Side-chain replacements in a minibinder against inosine/xanthosine triphosphatase

The target is inosine/xanthosine triphosphatase from Aliivibrio fischeri: MKVIIASQNPAKIAAVESAFNLAFPNDTFSFEGVSVKSGVPDQPMSCEETKQGAINRVNNAKIKLPNCDYYVGLEAGIEGNSTFAWMIIDNGLTVGESRSSSLPLPPQVIDEVKKGKELGDVMDEQFNTDNIKQKGGAIGLLTNNLLTRTSVYQQALILALIPFLHPTRF

The starting design is a 70-residue minibinder: MPMTEEEFFRRRREAQAARRRAAGVSDDDYSPADLFFAPYPYEDENGELVIDGHPPFTEEEREELRRIRQ

Modelled complex:
């Protein structure tokens, strides 16, 4: 079965591979990333705008590479004082969706983001000054390494797979 | 005049954007709100592909920032 990821970011492709192989250990998958437009700003500023970005990526991937078995869209965004990502998985018959856990952001970070700065740049300026071996990205930093990014995105992708794990119930 | 911390990070952002463009990263895959993945894939000082987090400081950047913060 062929799984299309609506991004060529290797980390997003790897997260989807991990989630599918864990959820369907007896199936064989191939994975391919494709660059597509989200149709929303690069830094979505609401939960609804972020979800629409993920949906648009899935739809655009279907147009660009039609007749594949699964299409997966991931879109990160901000609402209020938190960042999160939407996961959309579509096999042409069923759509699964889930939102990741929300990561709360410090007020000083949110103040700069509301001025129009990009979240990654603000985090780099405020946190990434002395830690060149920071593994797990911002979630590792902000949780003092209690969580890793793999577990957060992998969890959200597995939750989005629920309708495909129980097709007679969804 | 000595370099300010603000100027240091401005230069770092510009260098990162230049590396992103040189690597051919599609604008469609750029996700500045996604703190769980690197803004673009890059090679570290050991030639290994980094796909998460932010690019590490170079040795020159670490030394300059230490001087700024003394």
């Amino acid at each position: 079965m062929k799984v299309i990821i609506a991004s060529q970011n290797p980390a997003k492709i790897a997260a989807v591979e991990s989630a599918f192989n864990l959820a369907f250990p007896n199936d064989t998958f191939s994975f391919e990333g494709v660059s597509v437009k989200s149709g929303v700003p690069d830094q979505p500023m609401s939960c609804e705008e972020t979800k629409q970005g993920a949906i648009n990526r899935v739809n655009n991937a279907k147009i660009k590479l039609p007749n594949c078995d699964y299409y997966v869209g991931l879109e990160a965004g901000i609402e209020g004082n938190s960042t999160f990502a939407w996961m959309i998985i579509d096999n042409g018959l069923t759509v699964g969706e889930s939102r990741s856990s929300s990561l709360p952001l410090p007020p000083q970070v949110i103040d700069e983001v509301k001025k129009g700065k990009e979240l990654g740049d603000v985090m780099d300026e405020q946190f990434n000054t002395d830690n060149i071996k920071q593994k797990g990205g911002a979630i590792g930093l902000l949780t003092n390494n209690l969580l890793t990014r793999t577990s957060v995105y992998q969890q959200a992708l597995i939750l989005a797979l629920i309708p495909f794990l129980h097709p007679t119930r969804f | 005049m000595p370099m300010t911390e603000e100027e240091f990070f401005r230069r770092r952002r510009e260098a990162q954007a230049a590396r992103r463009r040189a690597a051919g990263v599609s604008d469609d895959d750029y996700s500045p709100a996604d703190l769980f993945f690197a803004p673009y894939p890059y090679e570290d000082e050991n030639g290994e592909l980094v796909i998460d987090g932010h690019p590490p400081f170079t040795e020159e950047e670490r030394e300059e920032l230490r001087r700024i913060r003394q």

The site mixes nonpolar and charged surfaces. The binder's second helix lies against target L103, L119, M123 and Y153 and forms a salt bridge with target K12. The loop before it reaches target S35 to K37, while the first helix faces target D124. All structures and effects on binding described here come from computation, and none from experiment. Each step modifies the parent, the best design so far, and replacements always refer to binder residues.

Step 1 is F9K+L35I+R69N. F9 grazes target E125, L35 rests against target L119, M123 and A138, and R69 has no stable partner. The combination is predicted to be deleterious. The variant cannot be placed reliably, so there are no new contacts to read. A charge at position 9 or altered branching at 35 could be responsible, but neither is tested separately.

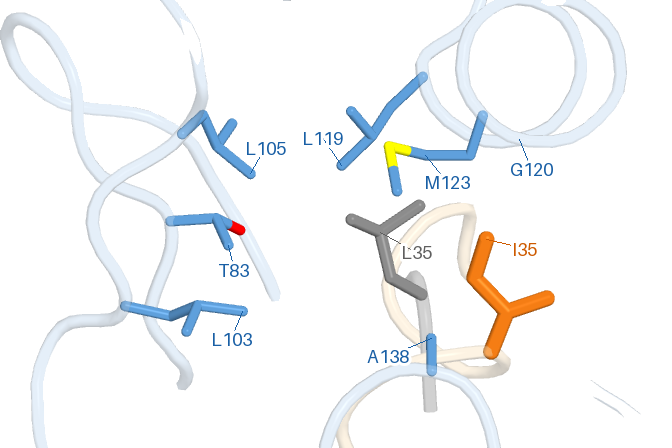
L35I among target residues including L119, M123 and A138, with the old side chain gray, the new one orange and target residues blue. In every panel, a dashed line is a polar contact in that particular model; the discussion ignores those that don't recur across predictions.

Step 2, F37D, replaces a second-helix ring that leans on target Y153. It is predicted to be neutral, and the parent stays. The binder shifts, leaving D37 only brushing target L119, G120 and G137. A new salt bridge from binder R13 to target E118 may help offset the lost packing.

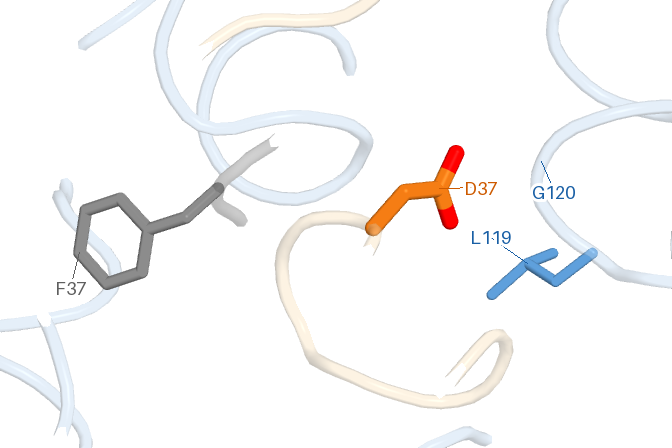
F37D near target L119 and G120, with the old binder laid onto the new pose.

Step 3, Y40W, changes a loop residue with no consistent target contact. The variant comes out level in the prediction and is set aside. The indole lies along target Q8, N9 and P10, but binder D34 loses its hydrogen bond to target Y153, so gains and losses may cancel.

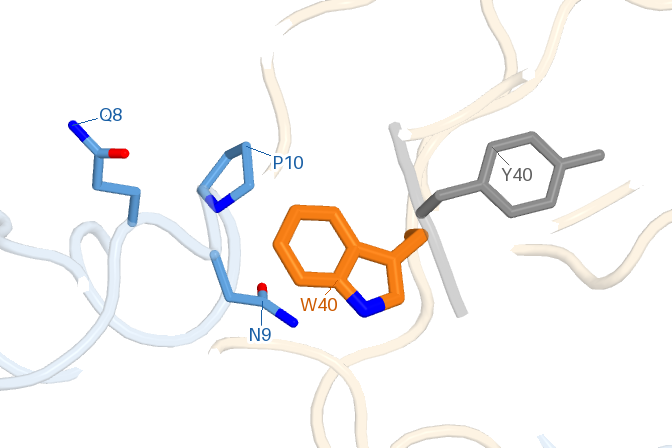
Y40W beside target Q8, N9 and P10.

Step 4 is A33T+F36Y, in the second helix, where A33 touches target A76 and G77, and F36 touches target L103. Predicted binding is about unchanged, and neither replacement is kept. T33 hydrogen-bonds to the backbone of target A76, and Y36 to target S100 and the backbone of T83 and S101. Burying a hydroxyl costs its bonds to water, which these contacts may merely repay.

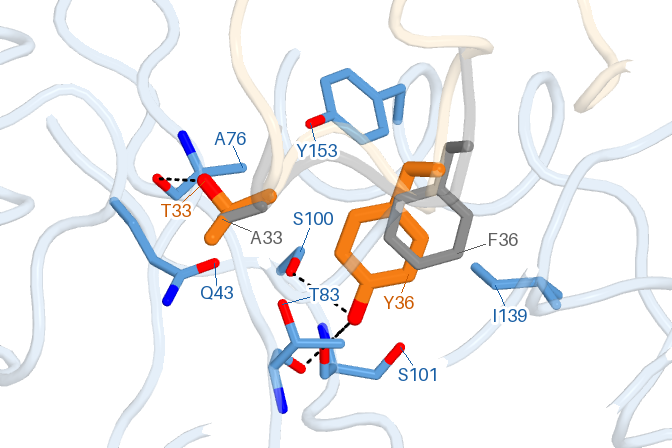
A33T+F36Y with target residues including A76, T83, S100 and S101.

Step 5, Q16R, alters a first-helix residue that just reaches target D124. It matches the parent in silico and is dropped. R16 forms salt bridges with target E118 and D121, but such pairs often yield little where water competes for the charges.

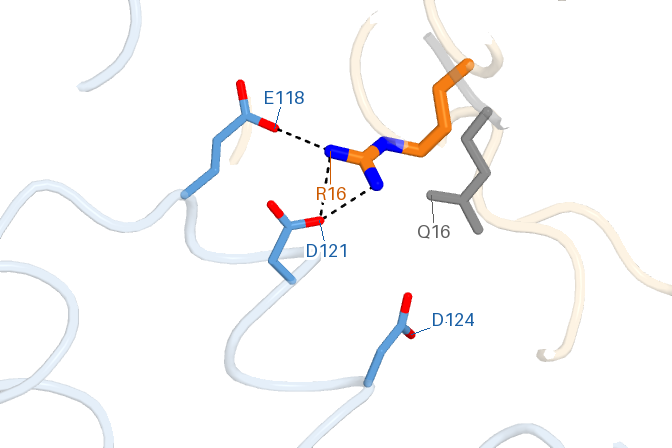
Q16R with target E118, D121 and D124.

Step 6, S31N, lies just before the second helix, where serine skims target D42 and A76. It is predicted to strengthen binding slightly, and the variant becomes the parent. N31 hydrogen-bonds to target E75 and the backbone of A76. The longer amide probably reaches polar partners that serine cannot.

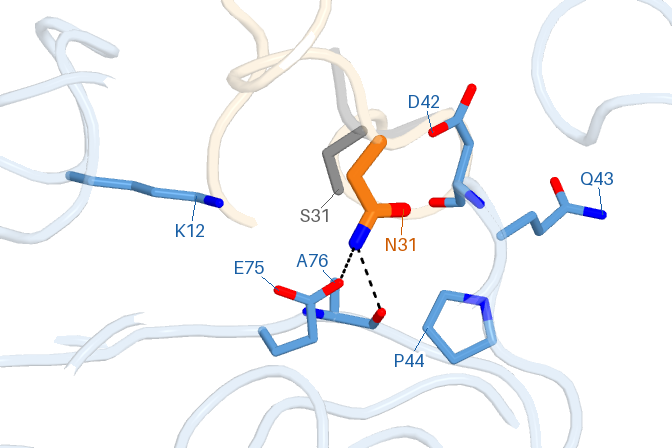
S31N with target residues including D42, E75 and A76.

Step 7 is D28I. This loop aspartate lies against target V36 and K37 and pairs with the lysine's charge. The replacement is predicted to be neutral, so D28 stays. Isoleucine preserves the packing and a backbone hydrogen bond to target R57, suggesting that the salt bridge is dispensable.

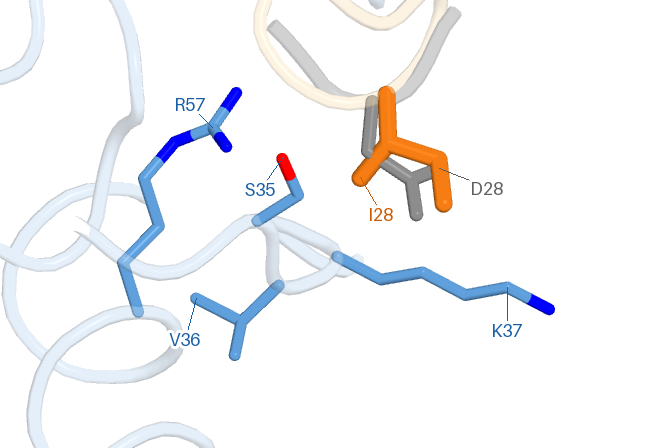
D28I beside target S35, V36, K37 and R57.

Step 8 is N31Q+Y40R+P55V. In the parent, N31 bonds to target E75 and A76, Y40 touches target N9, and P55 grazes target D124. The prediction shows little difference, and the parent is retained. Q31 keeps both bonds and adds others to target K12 and the backbone of L74, R40 has no lasting contact, and V55 remains peripheral. A gain at 31 could be masking a loss at 40.

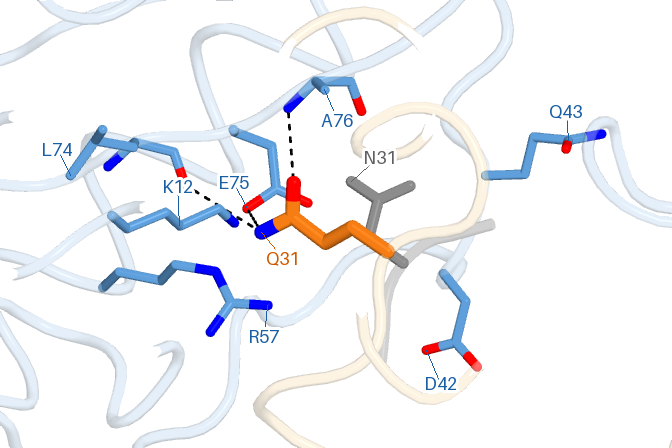
N31Q with target residues including K12, L74, E75 and A76.

Step 9 is P32D+F37S. P32 sits against target D42, Q43 and E118, and F37 against target F84, I139, V152 and Y153. The pair performs like the parent in silico and is not adopted. D32 bonds to the backbone of target L119 and G120 but approaches the like charge of E118, while S37 contacts target N9, A11, K12 and Y153. New polar contacts may compensate for the missing ring.

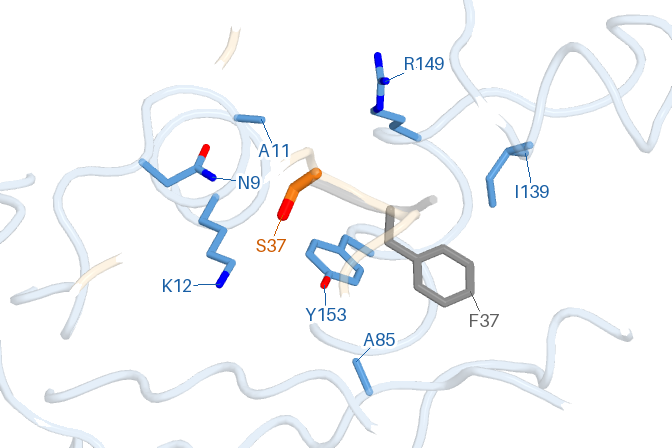
F37S with target residues including N9, A11, K12 and Y153.

Step 10, F9E, replaces a first-helix ring that now rests on target K117 and D121. The variant is predicted to bind far more weakly and is discarded. No dependable bound arrangement emerges. Glutamate probably both sacrifices the ring's packing and brings negative charge toward an acidic target helix. Loss of the same ring may also have contributed in step 1.

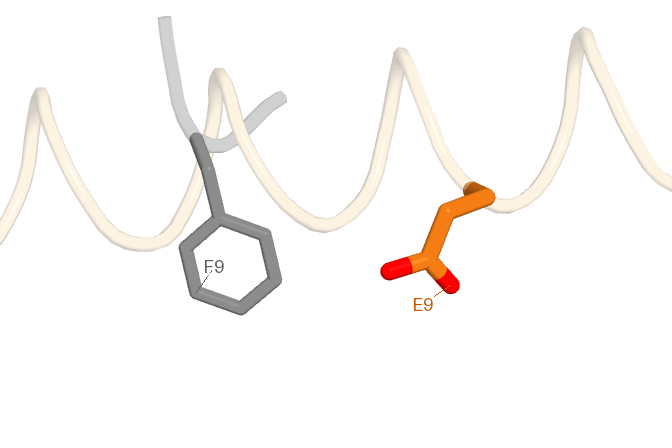
F9E with the old binder laid onto the new pose, and no target residue near enough to draw.

Step 11 is Y40R+H54Q. Y40 touches target N9, while the loop residue H54 lies on target G120 and hydrogen-bonds to D121. The variant comes out far behind in the prediction, leaving the parent in place. Its position on the target is uncertain. Because Y40R is tolerated in step 8, suspicion falls on losing the histidine's fit against the target helix, although H54Q is never tested alone.

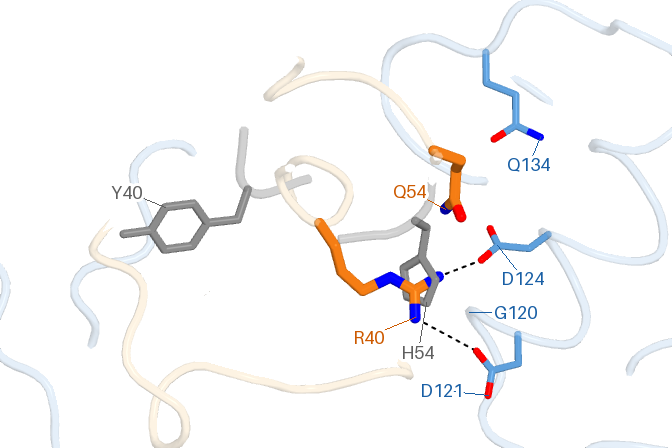
Y40R+H54Q with target G120, D121, D124 and Q134, the old binder laid onto the new pose.

Step 12 is R13Y+F57Y. R13 contacts target E118, and F57 contacts target D124 and E125. The pair is predicted to be neutral and is left out. Y13 adds a hydrogen bond to target D42, and Y57 one to target E125. These carboxylates may be served just as well by water.

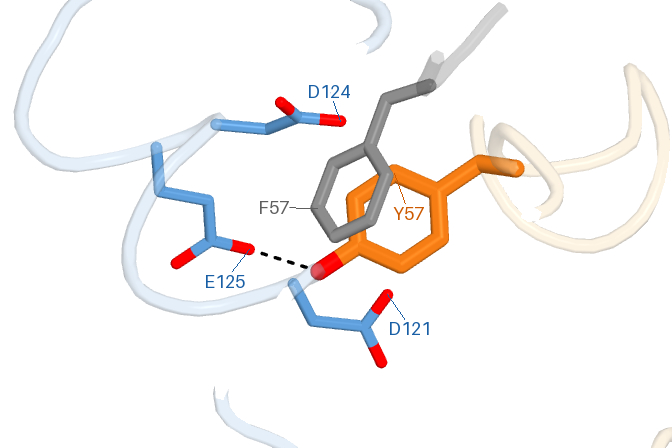
F57Y beside target D121, D124 and E125.

Step 13 is Q16R+A33S+P55V. Q16 has no regular partner here, A33 touches target A76 and G77, and P55 skims target D124. This variant outperforms the parent in silico, and all three replacements go forward. R16 forms salt bridges with target D121 and D124, S33 hydrogen-bonds to target T83, and V55 hardly engages. Since Q16R and P55V appear earlier in neutral variants, the small hydroxyl at 33 is a plausible contributor. However, it is not isolated, and threonine there belongs to the neutral pair of step 4.

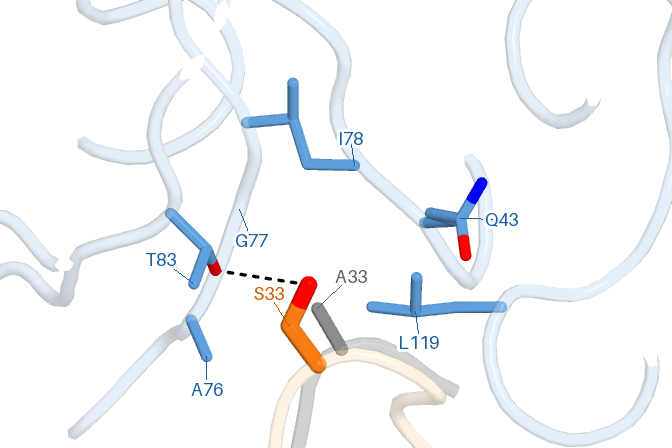
A33S with target residues including Q43, A76 and T83.

Step 14 applies Y40W to this parent, whose tyrosine lies along target Q8, N9 and P10 and bonds to the backbone of Q8. Computed binding hardly moves, so the parent stands. W40 covers the same residues without the hydrogen bond, and binder D29 loses contact with target Q8. The larger ring may only make up for these losses.

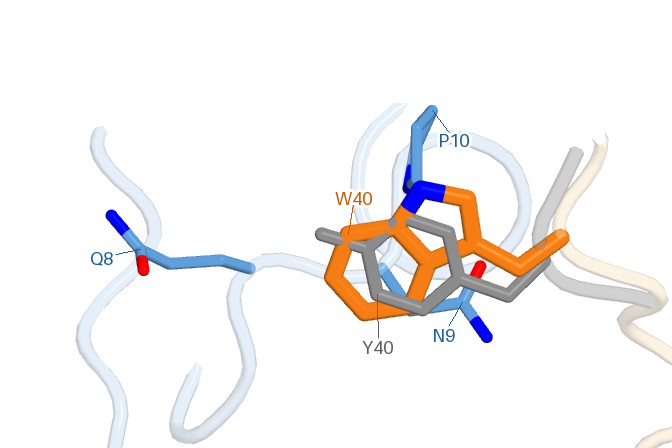
Y40W against target Q8, N9 and P10.

Step 15 is R16G+Y40W. R16 holds its salt bridges to target D121 and D124, and Y40 again lies on target Q8 to P10. The pair is predicted to be beneficial and is kept. G16 makes no persistent contact, W40 packs as before, and binder R13 gains a bond to the backbone of target G116. Comparison with step 14 points to R16G, at least alongside W40. Removing the long side chain may let its neighbors settle, but the contacts do not clearly explain the gain.

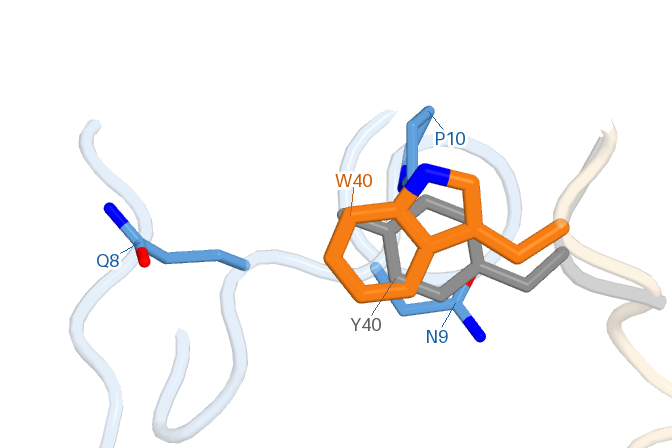
Y40W, from R16G+Y40W, with target Q8, N9 and P10.

The best design overall carries Q16G+S31N+A33S+Y40W+P55V relative to the start: MPMTEEEFFRRRREAGAARRRAAGVSDDDYNPSDLFFAPWPYEDENGELVIDGHVPFTEEEREELRRIRQ

It is predicted to bind far more tightly than the starting design, with moderate confidence in the modelled interface.

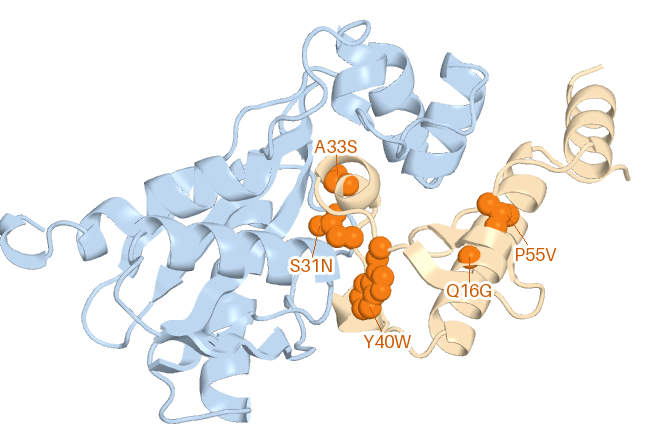
The final complex, with the target pale blue, the binder pale orange and side chains that differ from the start as orange spheres.

For this target, the predictions favor a second helix that sets binder L35, F36 and F37 against nonpolar target residues such as L103, L119 and Y153, with binder D34 paired to target K12. Position 37 nevertheless tolerates polar replacements. Nearby, they favor an amide at binder position 31 to reach target E75 and A76, and possibly serine at 33. Along target K117 to D124, they favor keeping the ring of binder F9 and probably binder H54. Tryptophan at binder position 40, over target Q8 to P10, comes out ahead only together with glycine at 16. The predictions argue against charge at position 9, especially an acid, against replacing Y40 and H54 together with flexible polar residues, and against counting on extra salt bridges or hydrogen bonds, which repeatedly appear without improving computed binding.